Ranking nanobody variants against a bacterial peptidyl-prolyl cis-trans isomerase

This site on a bacterial peptidyl-prolyl cis-trans isomerase posed a mixed chemical problem. It combined hydrophobic side chains with charged residues and polar loops, and a binder that covers such a surface has to compensate the polar groups for the water it displaces. All the structures and outcomes here were predictions from modelled complexes, and none was measured.

Target sequence: MKILYRHLAPLFFASFSLAAQAEGGSTQTKVKLTTNHGDIVIALNADKAPETVKNFIQYVESGFYDGTIFHRVIENFMIQGGGFDESFKQKKTEAPIQNEADNGLSNKKGTVAMARTGDPHSATAQFFINTKDNDFLNYRGKTMQDWGYAVFGEVIEGMDVVDAIRKVKTTMRGGHQDVPADAVVIEKAIVFE

Starting nanobody: QWQLVESGGGLVQAGGSLRLSCTASGRDISLYTMGWYRQTAGNEREWVAYIDSKGRANYADSVKGRFTISRDNAKNTVYLQMNSLKPEDTAVYYCAASLDSEYFKNDPKGINSWGQGTPVTVSS

This is the structural model for those sequences.
Amino acid sequence: MKILYRHLAPLFFASFSLAAQAEGGSTQTKVKLTTNHGDIVIALNADKAPETVKNFIQYVESGFYDGTIFHRVIENFMIQGGGFDESFKQKKTEAPIQNEADNGLSNKKGTVAMARTGDPHSATAQFFINTKDNDFLNYRGKTMQDWGYAVFGEVIEGMDVVDAIRKVKTTMRGGHQDVPADAVVIEKAIVFE
Amino acid sequence: QWQLVESGGGLVQAGGSLRLSCTASGRDISLYTMGWYRQTAGNEREWVAYIDSKGRANYADSVKGRFTISRDNAKNTVYLQMNSLKPEDTAVYYCAASLDSEYFKNDPKGINSWGQGTPVTVSS
């Protein structure tokens, strides 16, 4: 295998000992959510959900998710967050993105998908982590009723943290159901490889 | 294909009763909040009642004590029992489904699916 010698544009580094950087082994981008219940690490699928992943990374890198909560927790369905601060105020978002649910990824336990309204193309910042296989959320067609919910990543570390969060006591707050009685806070979100 | 189909509407005398049914096909309703809106000619749809996935029911003030919403997940069906009907209850009644109860009362644009409607006429 002679790949090491290919990178010889005028850089004499065909001595690319860094042929490994060829980069062929691109590292999958990850996000770590540091929560008051522990860390959750999400591997992002930029190949299958490029615009969704770009959008999510932009919110992470701007610090948007820092101090947001998981405000809607349903034990045998999903945990949803990234839209409300600890004072239960909804944060202002950027423009919505197009729904990438037709990417072939399924809403299986541990996958991460974009929350949205009934409009398929209304996702902004809120996301959810599936706590069960939720096949009814999957793409079935390009209609309002069948678009489904765009999976863009999966939990690779801290599924035990997700399992603890899904079981917390919930209450009604400000007309919202299924709100954790003691806030579940995303203290910090960071991108890494 | 996911569909909501209403039935049980019709003509009834004031003080009478009707039971509306909404049967879903193509998807399981068990994780959905299910509910009812109604609409008179020239007006926006008015929220009537919803029942969430945990069986918690909520009603508009105008129907409290007269209407009862229930669900039978095994039959994929939600019901609206309408008692002590008044001429003001005359409307087309629509079944609706949402993954978040918040949308029934506050933001009908967040409703995931609508039925075709069933007319109810209450004569005096």
């Amino acid at each position: 295998m002679k790949i090491l010698y290919r990178h010889l544009a005028p850089l004499f580094f065909a001595s690319f000992s860094l042929a490994a950087q060829a980069e062929g082994g691109s590292t999958q981008t990850k996000v770590k959510l540091t929560t008051n219940h522990g860390d959750i690490v999400i591997a992002l699928n930029a190949d299958k959900a490029p615009e969704t992943v770009k959008n999510f990374i932009q919110y992470v890198e701007s610090g948007f998710y820092d101090g947001t909560i998981f405000h809607r927790v349903i034990e045998n369905f999903m945990i949803q967050g990234g839209g409300f601060d600890e004072s239960f105020k909804q944060k202002k978002t950027e423009a919505p993105i197009q729904n990438e649910a037709d990417n072939g990824l399924s809403n299986k336990k541990g996958t991460v998908a974009m929350a949205r309204t009934g409009d398929p193309h209304s996702a902004t910042a809120q996301f959810f982590i599936n706590t069960k296989d939720n096949d009814f959320l999957n793409y079935r067609g390009k209609t309002m009723q069948d678009w489904g919910y765009a999976v863009f990543g999966e939990v690779i570390e801290g599924m035990d943290v997700v399992d603890a969060i899904r079981k917390v006591k919930t209450t009604m707050r400000g007309g919202h159901q299924d709100v954790p009685a003691d806030a579940v806070v995303i203290e910090k979100a960071i991108v890494f490889e | 294909q996911w569909q909501l189909v209403e039935s049980g509407g019709g003509l009834v005398q004031a003080g009478g009763s009707l039971r509306l049914s909404c049967t879903a096909s193509g998807r399981d309703i068990s994780l959905y909040t299910m509910g009812w809106y109604r609409q008179t000619a020239g007006n926006e749809r008015e929220w009537v009642a919803y029942i969430d996935s945990k069986g918690r029911a909520n009603y508009a003030d105008s129907v409290k004590g007269r209407f009862t919403i229930s669900r039978d997940n095994a039959k994929n069906t939600v019901y609206l029992q309408m008692n002590s009907l008044k001429p003001e209850d005359t409307a087309v009644y629509y079944c609706a489904a949402s993954l978040d109860s918040e949308y029934f009362k506050n933001d009908p644009k967040g409703i995931n699916s609508w039925g075709q409607g069933t007319p109810v006429t209450v004569s005096s």

Residues are numbered sequentially along each chain, not by an antibody scheme. In the starting model, the nanobody's L31, Y32 and L99 shared an aromatic patch formed by target F77, F136 and Y149. Its D100 paired with target R72, its K54 and R56 paired with target D178, and its framework residue W2 rested against target Q145. Each mutant made one substitution in the nanobody, starting from the best design so far, and was compared with that design.

Y32→L, in CDR1, ranked lower. The tyrosine had rested against target F136, and the leucine mutant could not be placed reliably. Leucine is hydrophobic too, but its branched side chain may have been a poor replacement for a flat ring beside a phenylalanine.

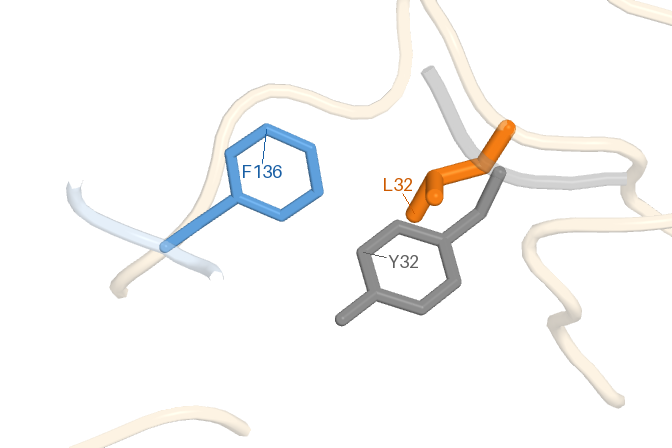
Y32→L beside target F136, with the old side chain in gray, the new one in orange and target residues in blue. Dashes in these pictures mark polar contacts in a single prediction; the text goes by what most predictions agree on, which may be fewer bonds.

Y103→V, in CDR3, was predicted to bind more weakly. The tyrosine had only grazed target R116 and T117, and the mutant gave no dependable pose, so the contacts explained little. The large ring may have helped support the loop itself.

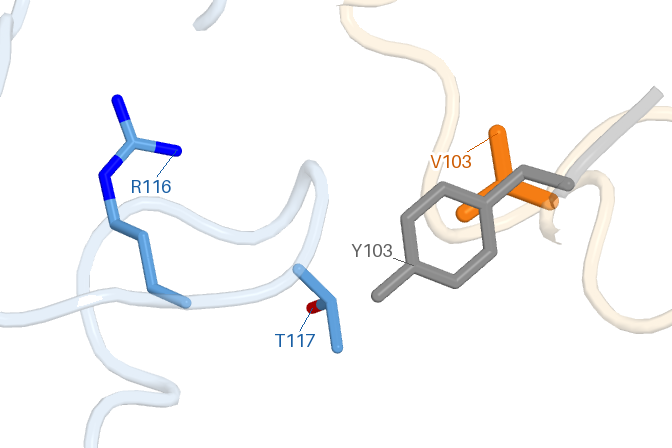
Y103→V with target R116 and T117.

The calculation disfavored D100→N in CDR3. The aspartate had lain against target R72 and formed a salt bridge with it. Asparagine has nearly the same shape but no charge, which suggested that the ion pair mattered, although the mutant's own position was uncertain.

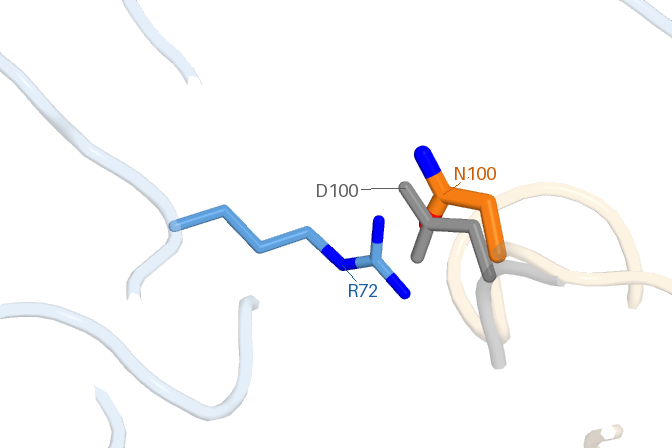
D100→N next to target R72.

L99→I, also in CDR3, ranked about the same. Both residues hydrogen-bonded to target R72 through the backbone and contacted target F136 and Y149, while isoleucine also reached F77 and L137. The patch seemed to accept either aliphatic shape, and with no gain from the extra contacts, leucine stayed.

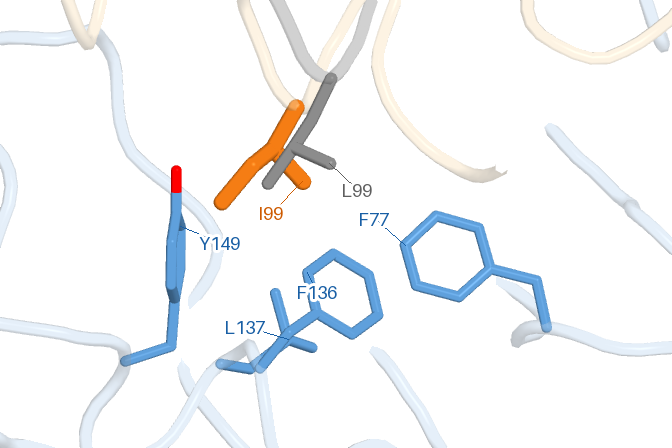
L99→I among target F77, F136, L137 and Y149.

Y32→F left predicted binding essentially unchanged and was not kept. Phenylalanine sat against target F136 as tyrosine had. Taken with the leucine result, this suggested that the ring was the useful part at position 32 and the hydroxyl was dispensable.

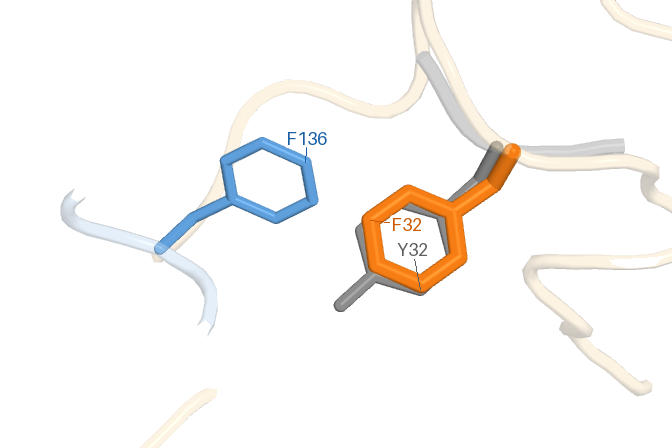
Y32→F beside target F136.

R27→M, in CDR1, was neither favored nor disfavored, so arginine remained. It had formed a salt bridge with target D146 and a hydrogen bond to the backbone of Q145, whereas methionine found no lasting partner. Arginine also sat near the target's positive R140, so relief from repulsion may have offset the lost bonds.

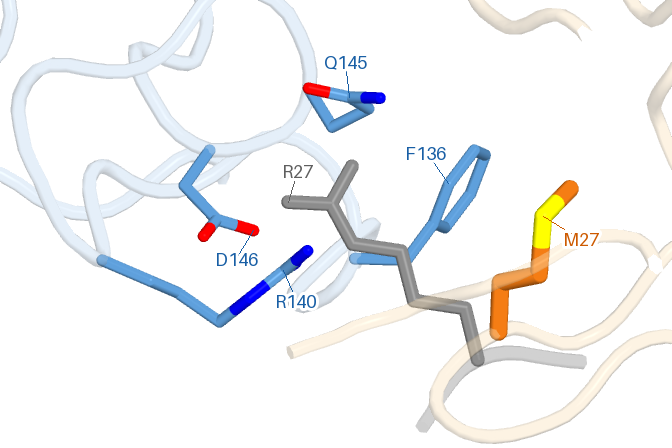
R27→M with target F136, R140, Q145 and D146.

The CDR2 mutant R56→G was expected to be a weaker binder. Arginine had lain along target Q177, hydrogen-bonded to it and paired with D178. Glycine has no side chain to do any of that, a plausible cause of the decline, though no trustworthy pose was available to confirm it.

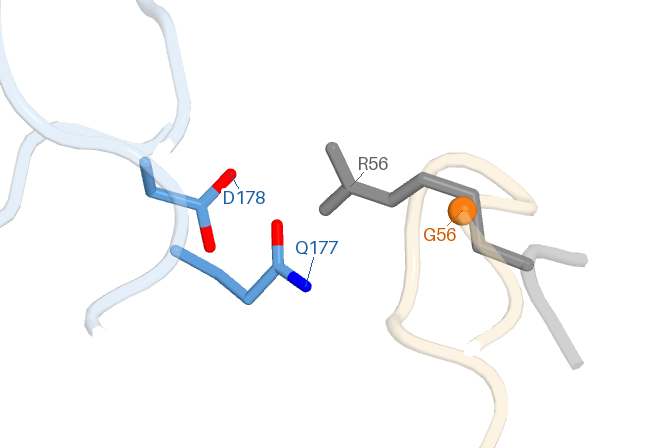
R56→G near target Q177 and D178.

E102→Y, in CDR3, ranked far higher and became the best design so far. Both side chains contacted target H176, and nanobody S113 lost its packing against target Q145, so the gain came with no new partner. An aromatic ring probably offered the histidine a better surface, while avoiding the cost of partly burying a carboxylate.

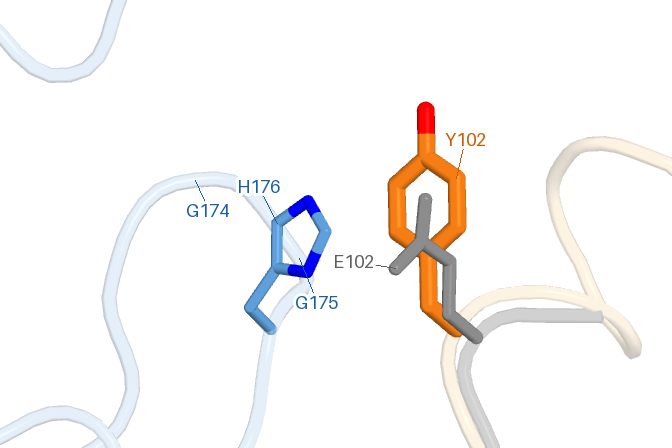
E102→Y beside target G174, G175 and H176.

N112→K, made in CDR3 of the Y102 design, was predicted to bind far more weakly. Asparagine had hydrogen-bonded to target Y149, and the lysine mutant had no reliable binding geometry. A longer, charged side chain may have been hard to accommodate where a compact amide had fitted.

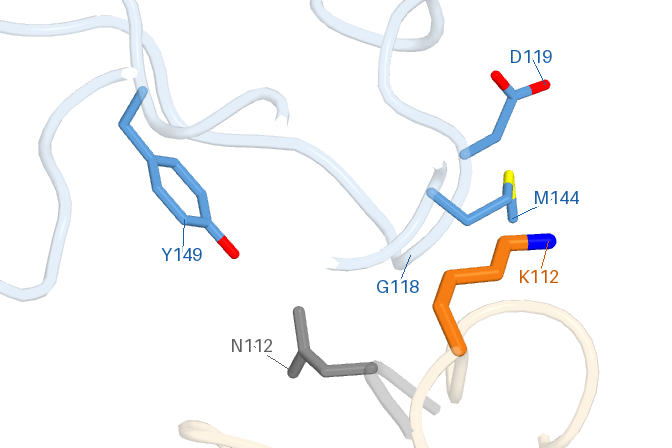
N112→K, laid onto the earlier design's pose, with target G118, D119, M144 and Y149.

Y102→H ranked lower. Histidine kept the contact with target H176 and even added a hydrogen bond to it. Meanwhile, nanobody N112 exchanged its bond to target Y149 for bonds to the backbones of G118 and M144. Tyrosine's larger ring was perhaps worth more here than an extra polar interaction.

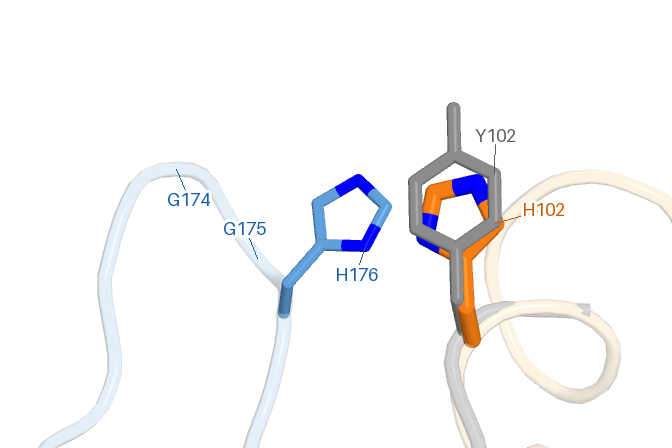
Y102→H beside target G174, G175 and H176.

N112→Y was disfavored by the calculation. The ring settled against target G118, D119 and M144, but the hydrogen bond to Y149 was gone. With lysine also having ranked lower, this position appeared to suit a small, neutral polar group better than a bulky one.

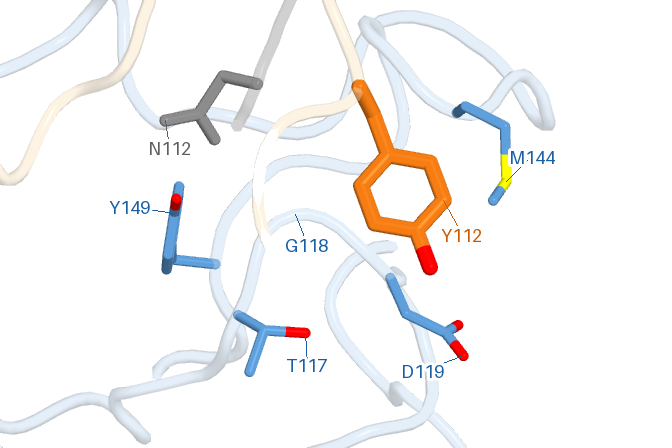
N112→Y among target T117, G118, D119, M144 and Y149.

S101→L, in CDR3, ranked far lower. Serine had made only glancing contact with target Q177, and the mutant could not be positioned with confidence, so the contacts did not account for so large a drop. Leucine may have crowded the interface or disturbed the loop between D100 and Y102.

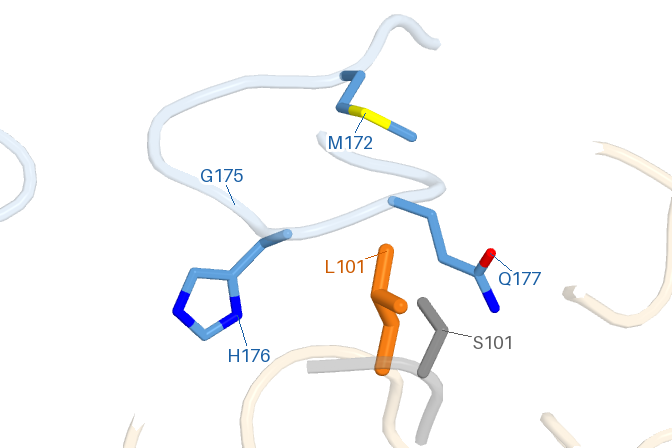
S101→L with target M172, G175, H176 and Q177.

With R56→Q, the nanobody was predicted to bind more weakly. Glutamine lost the salt bridge to target D178 and only brushed Q177, while nanobody N112 traded its bond to target Y149 for contact with G118. Since neither glycine nor a polar amide had matched arginine, its charge and reach probably both counted.

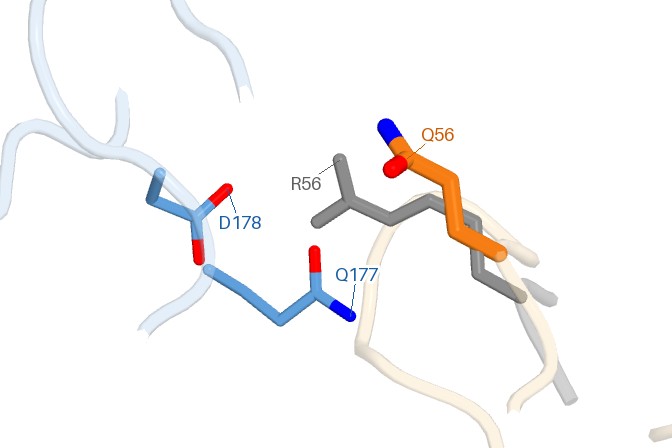
R56→Q near target Q177 and D178.

The calculation strongly disfavored G110→R in CDR3. Arginine preserved glycine's backbone-to-backbone hydrogen bond with target G118 and added contact with T117. Nanobody Y102 gained contact with target G175, and nanobody N112 left target Y149 to lie against G118 and bond to its backbone. Nothing in these changes clearly explained the size of the penalty.

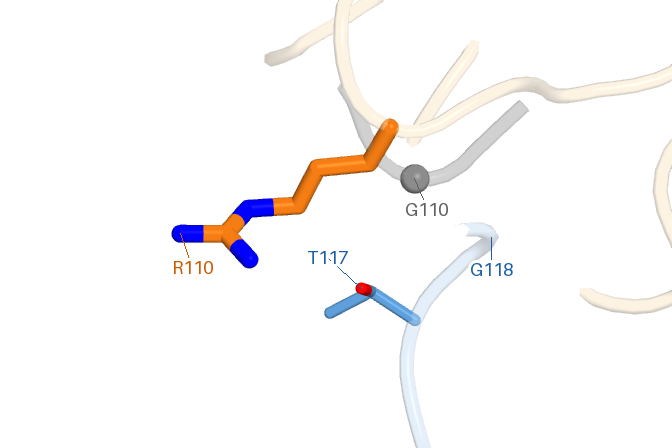
G110→R next to target T117 and G118.

G110→S was predicted to bind more tightly and was carried forward with Y102. Serine kept the backbone bond to target G118 and added contact with T117, with the same shifts at nanobody Y102 and N112 that arginine had produced. The contacts alone therefore could not separate these opposite outcomes. One inference was that a small neutral side chain fitted beside the target loop, while a long cation paid a cost in crowding or desolvation.

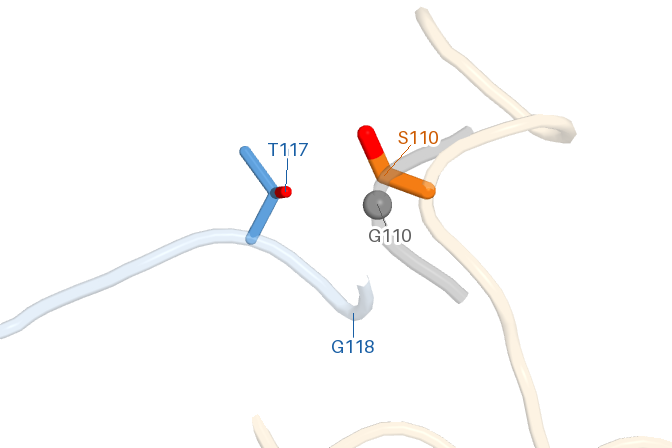
G110→S next to target T117 and G118.

S53→H, in CDR2, ranked higher and joined Y102 and S110 in the best design so far. Serine had had no consistent partner, whereas histidine reached target I74 and D178 and hydrogen-bonded to the latter. Nanobody R56 also gained a hydrogen bond to target Q177. These gains apparently outweighed the losses, since nanobody K54 gave up its salt bridge to target D178, and nanobody Y103 and S110 no longer rested on target T117.

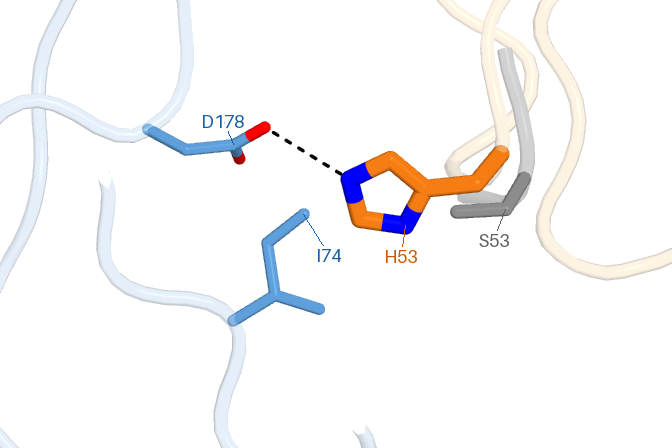
S53→H with target I74 and D178.

The Y102→R mutant was expected to be a much weaker binder and was dropped. Arginine still contacted target H176 but not G175, and nanobody D100 lost both its packing and its salt bridge with target R72. New contacts from nanobody K54 to target T170 and from nanobody Y103 to target T117 did not compensate. The substitution seemed to cost both the aromatic surface and a neighboring ion pair.

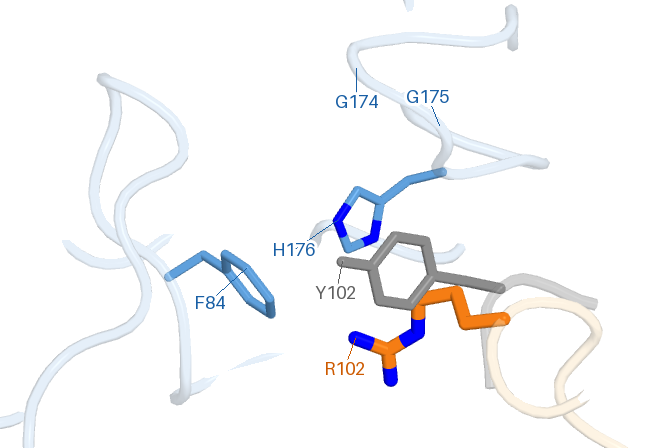
Y102→R with target F84, G174, G175 and H176.

The best design overall combined S53→H, E102→Y and G110→S. It ranked far higher than the starting nanobody, and its interface was predicted with confidence.

Final sequence: QWQLVESGGGLVQAGGSLRLSCTASGRDISLYTMGWYRQTAGNEREWVAYIDHKGRANYADSVKGRFTISRDNAKNTVYLQMNSLKPEDTAVYYCAASLDSYYFKNDPKSINSWGQGTPVTVSS

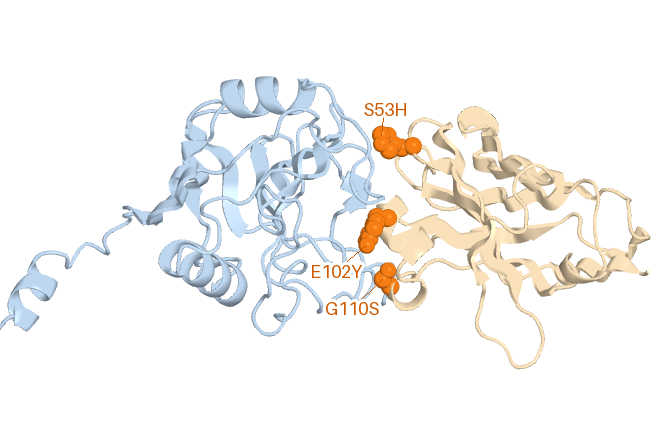
The whole final complex, with the target in pale blue, the nanobody in pale orange and the side chains that differ from the start as orange spheres.

Taken together, the predictions favored a binder with hydrophobic cover over target F77, F136 and Y149, supplied by nanobody positions 31, 32 and 99. Position 32 did best with an aromatic ring, either tyrosine or phenylalanine, while 99 accepted leucine or isoleucine. They also favored matched charges, with aspartate at 100 facing target R72 and arginine at 56 facing target D178. Histidine at 53 complemented these by combining packing against target I74 with a hydrogen bond to D178.

Against the target's loops, the calculation preferred tyrosine at nanobody position 102, beside target G175 and H176, and small neutral polar residues near target G118, namely serine at 110 and asparagine at 112. The choices it disfavored were glutamate, arginine or histidine at 102, large side chains at 101, 110 or 112, aliphatic replacements for the rings at 32 and 103, and removal of the charge at 56 or 100.